Scientist: A cysteine sits on a strand at this site, just ahead of a glycine-threonine loop that leads into a helix. The protein is PTS galactitol transporter subunit IIB from Bacillaceae, possibly just one domain, and the binder is a nanobody.

Target: MNKIIVACGTGVATSTSVIEQIREYLESNGYQAEFYQCRTSEIASQIQSVNPDVIVSTAEVNLDTDIPVLRGVPFLTGLGVEEVNEEIKSYLQRG

Starting nanobody: DVQLVESGGGLVQAGGSLGLSCAASGTLSNLVAMGWYRQAPGKQREMVATSFIGGRLIYADSAKGRFTISRDNAKNTVYLQMNSLKPEDTAVYYCNYIALIGPDGEYEYWGQGTQVTVSS

Predicted complex (target, then binder):
């Protein structure tokens, strides 16, 4: 099962809206994922418990990790959304 | 400072309709989204609908086909028209605005909430 952490700096509404956009794109393209939301300060501990395939963050993340960390701000601005969705998909397995 | 004020809540019978509004005061810079969330007793706050400044709309599955979000940008006001209401729609409804505060940062504004009660 594909696993995605979606992180934001301050609140639940931002990460929720990002998750729903990613979910819609993935499902329409034949992918499924479990989503885990947290604040950016919680990412390090969430990596350990979730072992995600990709992290999407609307706020800056300075972590030494091999897990891909992608910018989530396009989901808020509406600019560059397809590019980010395609990059997310590139780290996932269809099914 | 920005303050959000909701109105329009109340008691309505199942099958009825209710319109919510939320007005923002103060100066809003870098606003990207306006939306509605709700929280029923003993449950987590959940998204109902979000309207992005660029025109994109997102609805929770429970709201699709029954609820309509709209905006009046000139008044910094967001609306939620709720039709075909069910008892499970009973909750405190909160408006939420999201703004960017930098290249990789955001801030959320929340209203005080307005009670919607749907009787069977």
């Amino acid at each position: 099962m594909n696993k995605i952490i979606v992180a934001c700096g301050t609140g639940v509404a931002t990460s929720t809206s990002v998750i729903e956009q990613i979910r819609e794109y993935l499902e329409s393209n034949g992918y499924q994922a479990e989503f885990y939301q947290c604040r950016t300060s919680e990412i390090a501990s969430q990596i350990q418990s979730v072992n995600p395939d990709v992290i999407v963050s609307t706020a800056e993340v300075n972590l030494d990790t091999d897990i891909p960390v992608l910018r989530g701000v396009p989901f808020l601005t509406g600019l560059g959304v397809e590019e980010v969705n395609e990059e997310i998909k590139s780290y996932l397995q269809r099914g | 400072d920005v303050q959000l004020v909701e109105s329009g809540g109340g008691l309505v019978q199942a099958g009825g309709s209710l319109g919510l509004s939320c007005a923002a005061s103060g100066t809003l810079s870098n606003l990207v989204a306006m939306g509605w969330y709700r929280q029923a007793p003993g449950k987590q706050r959940e998204m109902v609908a979000t309207s992005f400044i660029g025109g994109r709309l997102i609805y929770a599955d429970s709201a699709k086909g029954r609820f309509t979000i709209s905006r009046d940008n000139a008044k910094n006001t967001v609306y939620l028209q709720m039709n075909s209401l069910k008892p499970e729609d009973t909750a405190v409804y909160y408006c939420n605005y999201i703004a960017l505060i930098g290249p990789d940062g955001e801030y959320e504004y929340w209203g005080q909430g307005t009670q919607v009660t749907v009787s069977s």

Colleague: Every structure and outcome here is computed, and none is measured. We number each chain sequentially, without an antibody scheme.

Scientist: The first round is G54L+R56Q+E106D. In the binder's CDR2, Gly54 has no steady contact, while Arg56 hydrogen-bonds to the target's Gln21 and Phe75 backbone. CDR3's Glu106 bonds to target Thr58 and the Gly9 and Thr10 backbone. Which way does this push binding?

Colleague: Upward, in the prediction, so we keep all three. The pose shifts. Leu54 packs against target Thr77, and Gln56 bonds to target Ser17 and Glu20. Asp106 retains the glutamate's bonds, adds one to Thr10's side chain, and nestles against Cys8 and Leu76. No single substitution can take the credit.

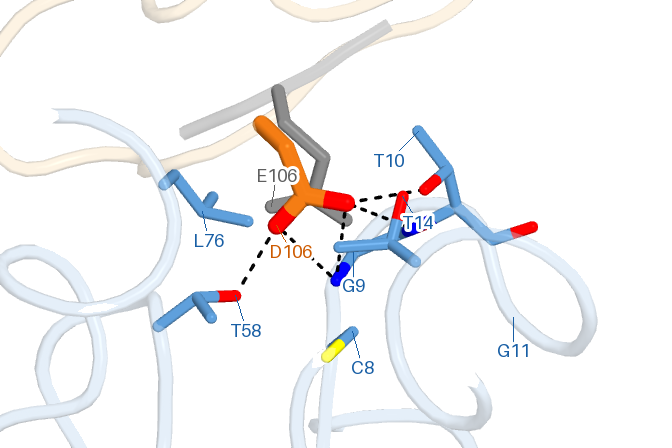
E106D near target Cys8, Gly9, Thr10 and Thr58, with the old side chain gray, the new one orange and target residues blue. Dashes in these pictures mark polar contacts in a single prediction; only those that persist from model to model count as bonds in the text.

Scientist: CDR3's Asp104 only grazes target Ala59. Does D104G reduce affinity?

Colleague: No, predicted affinity seems steady, and Asp104 stays. Glycine brushes target Ala59 and Glu60, and the binder's Asp106 loses its Cys8 contact. The side chain at 104 apparently contributes little.

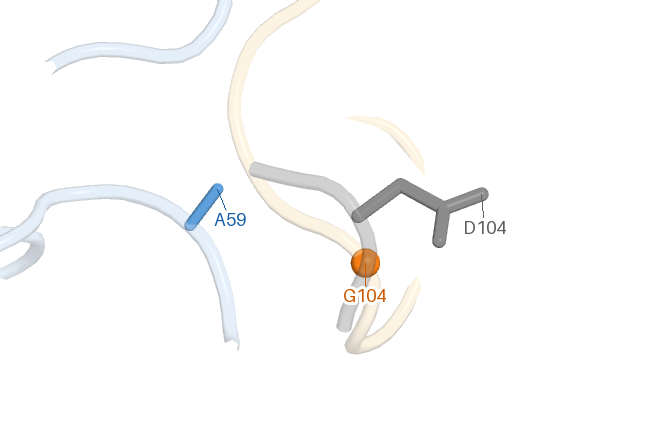
D104G beside target Ala59.

Scientist: Binder Asp106 bonds to target Gly9, Thr10 and Thr58. How would you classify the effect of D106S on binding?

Colleague: Sharply decreased, as modelled. No reliable pose emerges. Serine is shorter and uncharged, and probably cannot replace a carboxylate that accepts hydrogen bonds from both backbone amides and threonine hydroxyls.

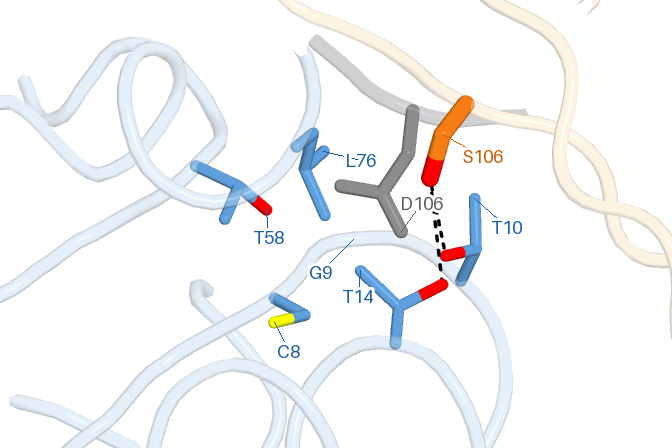
D106S near target Gly9, Thr10 and Thr58.

Scientist: CDR3's Tyr107 skims target Thr10. Would Y107R make the binder better?

Colleague: Probably not; the prediction looks worse. Arginine also skims Thr10, and binder Ile98 gains contact with target Thr14. These contacts don't explain the decline.

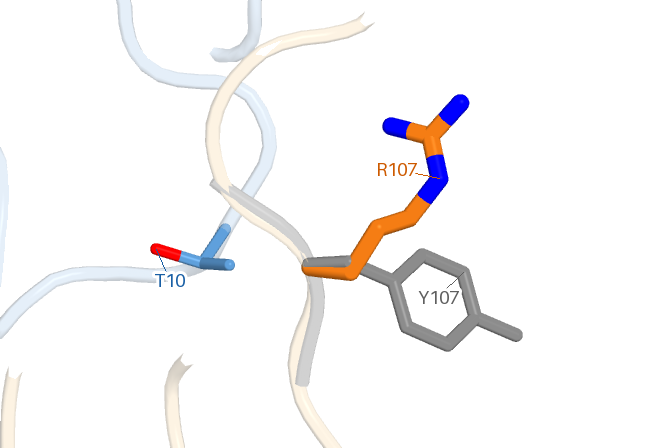
Y107R beside target Thr10.

Scientist: CDR1's Val32 rests against target Leu76. After V32Y, how well does this nanobody bind?

Colleague: Far less well, by prediction, with no convincing placement on the target. Valine makes a compact hydrophobic contact, and a tyrosine ring may simply not fit.

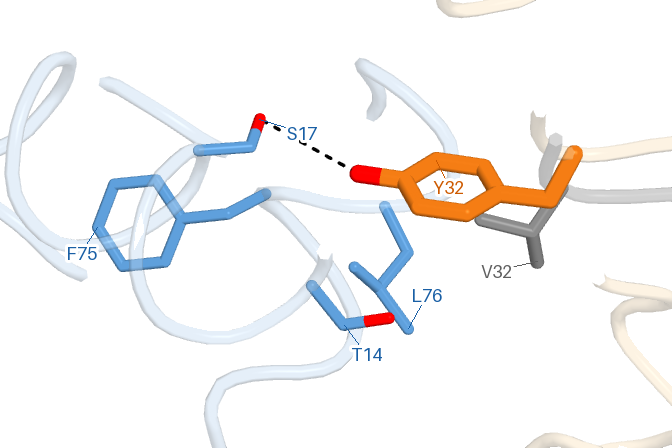
V32Y near target Phe75 and Leu76.

Scientist: Next is S29T+P103G+E108D. CDR1's Ser29 has no lasting contact. In CDR3, Pro103 shares a backbone hydrogen bond with target Glu60, and Glu108 touches target Thr10 and forms a salt bridge with target Arg39. Where does binding go?

Colleague: Upward, as computed, making this the best design so far. Thr29 stays out of contact, Gly103 only grazes Glu60, and Asp108 keeps Thr10 without the salt bridge. The contacts offer no explanation, and the three effects can't be separated.

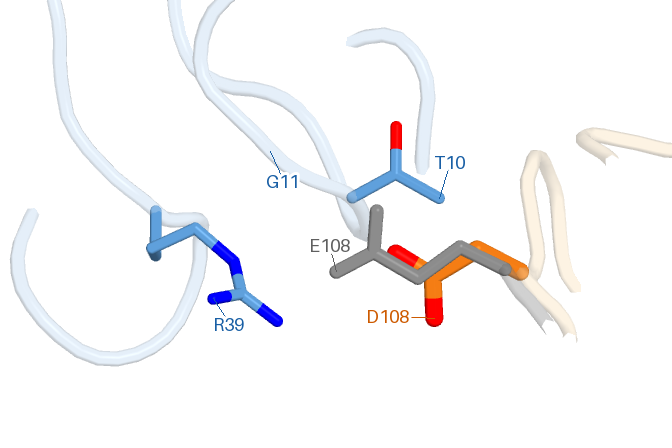
E108D near target Thr10, Gly11 and Arg39.

Scientist: Binder Leu54 lies against target Thr77. Does L54D reduce affinity?

Colleague: Yes, predicted affinity falls steeply, and no dependable pose is found. Aspartate probably puts charge against a patch lined by target Phe75, Leu76 and Thr77. The starting glycine allowed a pose, so charge may matter beyond the lost packing.

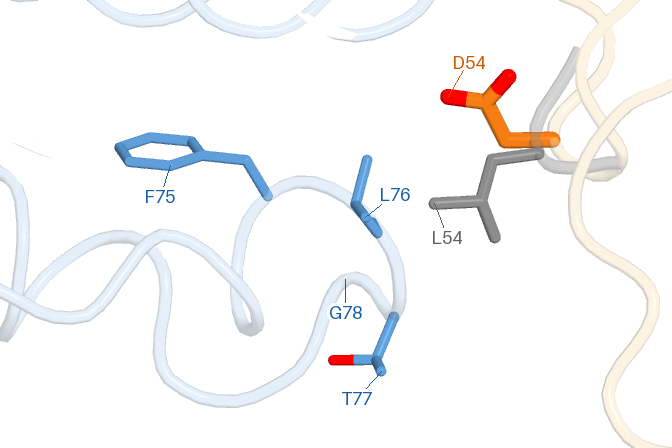
L54D, laid onto the earlier design's pose, near target Leu76, Thr77 and Gly78.

Scientist: Take I98V+D104N+Y107N, all in CDR3. Ile98 lightly touches target Thr10 and Thr14, Asp104 grazes Ala59 and Glu60, and Tyr107 grazes Thr10. Is binding increased, decreased or unchanged?

Colleague: Decreased, according to the prediction. All three replacements remain marginal contacts, with Asn104 also brushing target Thr58. Neither the cause nor the responsible substitution is clear.

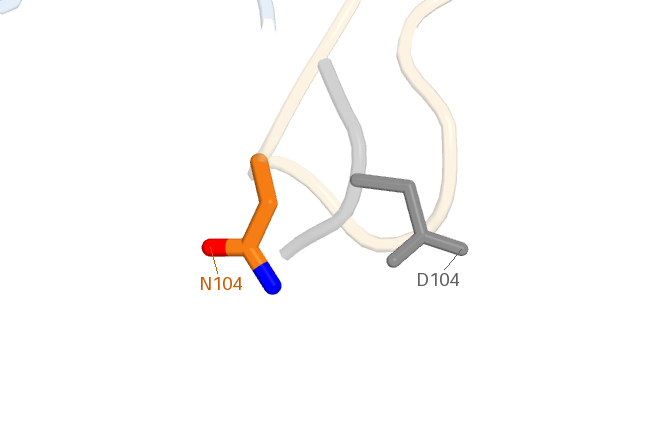
D104N, with no target residue close enough to draw.

Scientist: Would I98L alone improve the binder, given Ile98's faint contact with target Thr10 and Thr14?

Colleague: Probably not; it is predicted to be much worse. Leucine packs against Thr10, but the binder's framework Met47 loses target Val12, and its Phe52 loses target Thr14. Moving the side chain's branch point may disturb how neighboring residues sit.

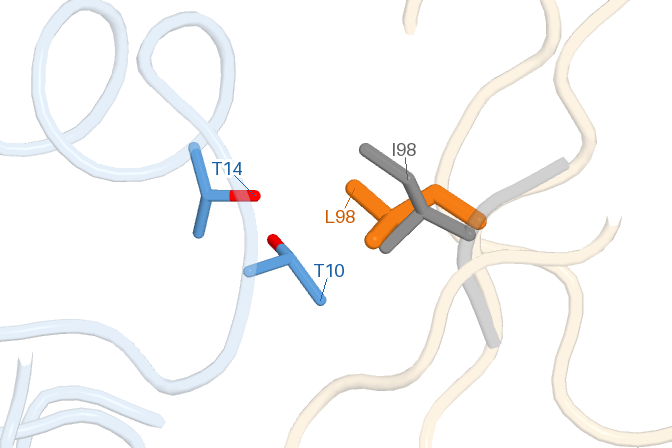
I98L near target Thr10 and Thr14.

Scientist: Back to binder Asp106 and its bonds to target Gly9, Thr10 and Thr58. How well does the design bind after D106N?

Colleague: Much less well, the prediction says. Asparagine bonds to Thr10 but loses Thr58 and the loop's backbone. The size is nearly identical, so the loop probably favors a negative charge and oxygens that both accept hydrogen bonds.

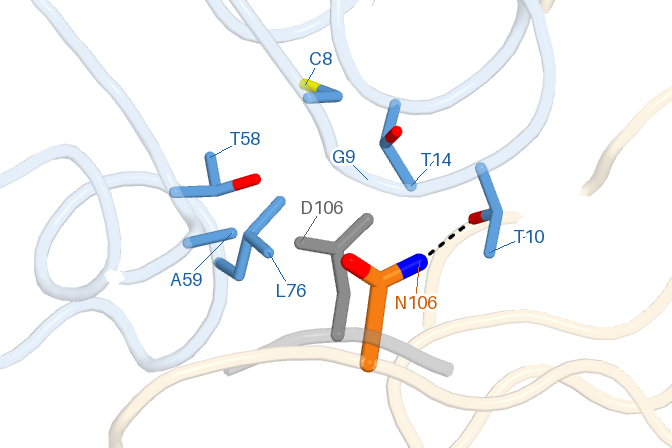
D106N near target Gly9, Thr10 and Thr58.

Scientist: I98Q puts a polar residue where binder Ile98 brushes target Thr10 and Thr14. In which direction does that push binding?

Colleague: Strongly downward, as modelled. Glutamine gains a hydrogen bond to Thr14, yet binder Met47 again loses target Val12. Taken with leucine, this suggests that isoleucine's shape matters more than extra contact with the target.

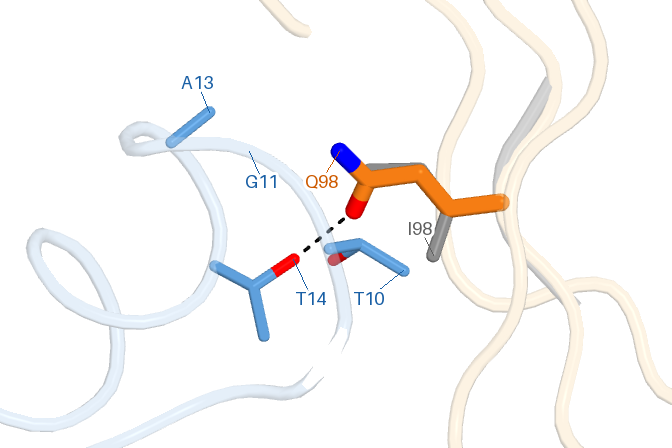
I98Q near target Thr10, Ala13 and Thr14.

Scientist: CDR3's Ala99 has no steady target contact. Does A99H reduce affinity?

Colleague: No, predicted affinity rises, and we carry it forward. Histidine makes no steady contact either. It might influence the shape of CDR3, but that is conjecture.

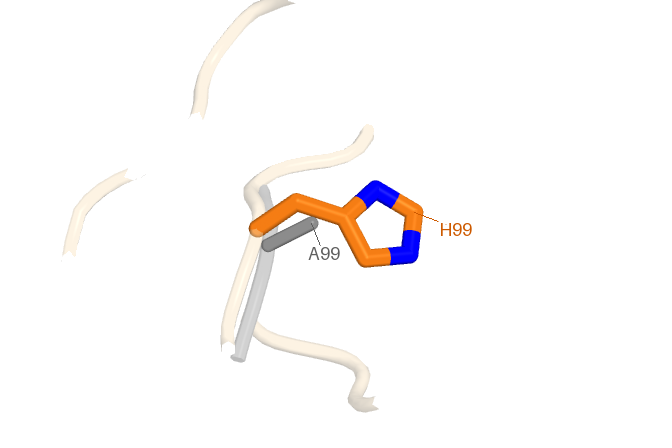
A99H, with no target residue close enough to draw.

Scientist: CDR1's Leu31 also lacks a steady target contact. How do you classify L31F?

Colleague: Predicted binding is increased, so it joins the best design so far. Phenylalanine forms no lasting contact with the target. Packing within the nanobody could be responsible, though the interface gives no evidence.

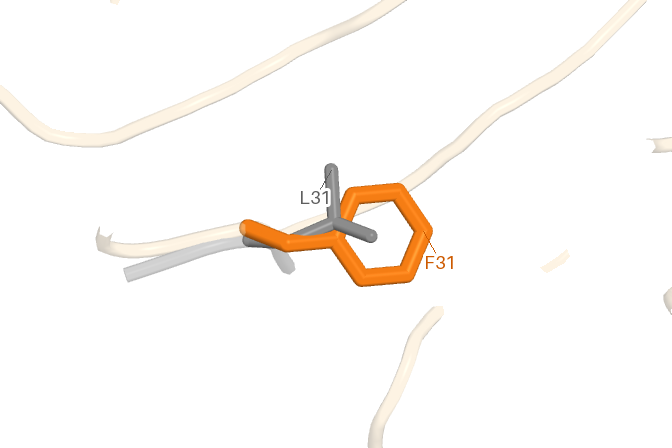
L31F, with no target residue close enough to draw.

Scientist: Consider N30G+Q56F+D106E. CDR1's Asn30 has no stable contact, binder Gln56 bonds to target Ser17 and Glu20, and Asp106 holds target Gly9, Thr10 and Thr58. Would that make the binder better?

Colleague: Probably not; the computed result is far worse. Gly30 stays out of contact, and Phe56 trades its hydrogen bonds for packing against target Gln21. Glu106 keeps its bonds to Gly9 and Thr58 but loses those to Thr10. The lost bonds plausibly hurt, though I can't divide the blame.

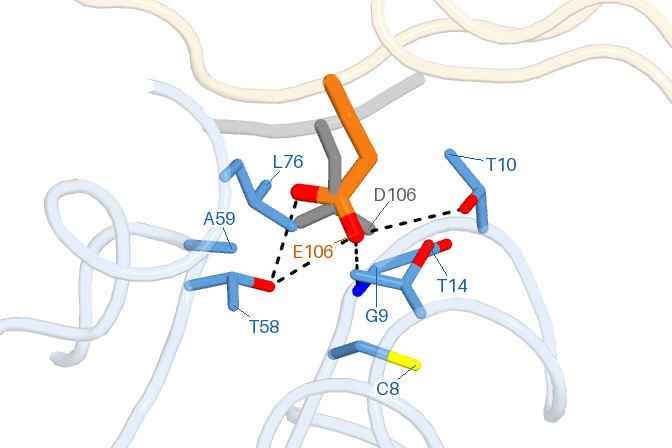
D106E near target Gly9, Thr10 and Thr58.

Scientist: Now Q56R+D104E+D106E. Binder Gln56 and Asp106 have those same partners. Asp104 now shares a backbone bond with target Glu60, with their negative charges close together. How well does this variant bind?

Colleague: Far less well in the prediction, which settles on no trustworthy pose. Arg56 and Glu106 both made bonds in the starting design, but that had a different pose. These longer side chains may not suit the present one, and Glu104 could contribute too.

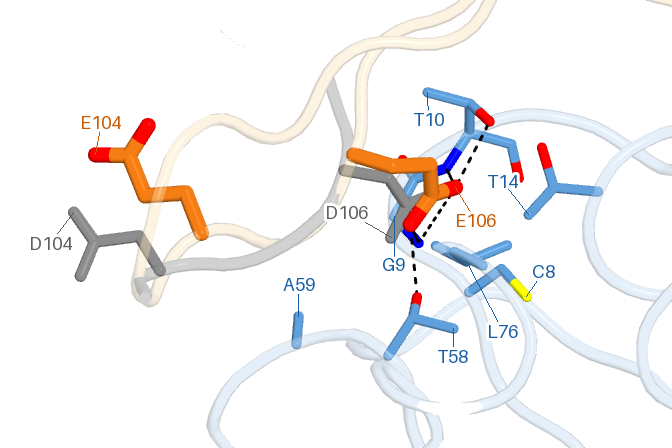
D106E and D104E near target Gly9, Thr10, Thr58 and Ala59.

Scientist: Then I58V+D104S+D108T. CDR2's Ile58 packs against target Thr16 and Ser17, binder Asp104 has its backbone bond to target Glu60, and Asp108 touches target Thr10. Which way does binding move?

Colleague: Well downward, by prediction. Val58 keeps only Thr16, Ser104 loses the backbone bond, and Thr108 still touches Thr10. The lost contacts may outweigh any relief from repulsion at Glu60, but no substitution is isolated.

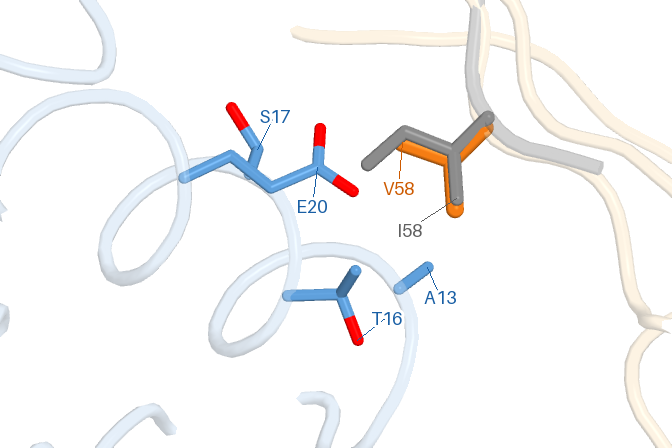
I58V near target Thr16 and Ser17.

Scientist: Which design is best overall?

Colleague: The one carrying S29T+L31F+G54L+R56Q+A99H+P103G+E106D+E108D. It is predicted to bind far better than the start, with a confidently modelled interface.

Final nanobody: DVQLVESGGGLVQAGGSLGLSCAASGTLTNFVAMGWYRQAPGKQREMVATSFILGQLIYADSAKGRFTISRDNAKNTVYLQMNSLKPEDTAVYYCNYIHLIGGDGDYDYWGQGTQVTVSS

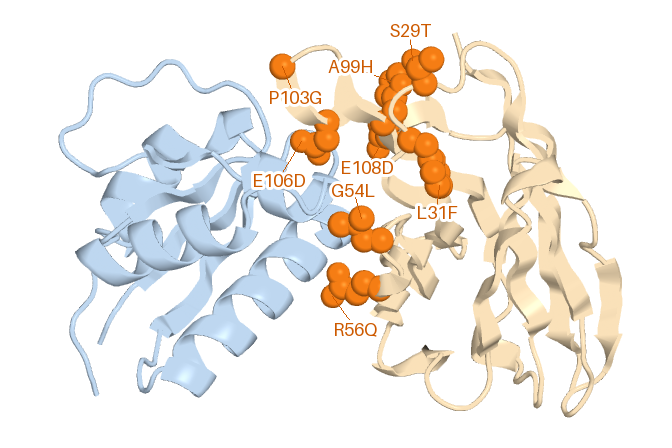
The whole final complex, with the target pale blue, the binder pale orange and side chains that differ from the start as orange spheres.

Scientist: So what does this target want from a binder?

Colleague: Above all, the predictions favor aspartate at binder position 106, bonding to the target's Gly9, Thr10 and Thr58. They also favor compact Val32 against target Leu76 and hydrophobic Leu54 against target Thr77.

Along the target's helix, binder Tyr37 and Met47 cover Val12, Thr50 and Phe52 meet Ala13, Ile58 rests on Thr16 and Ser17, and polar Gln56 bonds to Ser17 and Glu20. Support for these is less direct, since none is changed alone. The predictions also prefer binder Ile98, Tyr107, His99 and Phe31, despite little or no target contact.

They argue against removing the charge at 106, adding bulk at 32, putting aspartate at 54 or reshaping 98, even when the replacement gains a contact.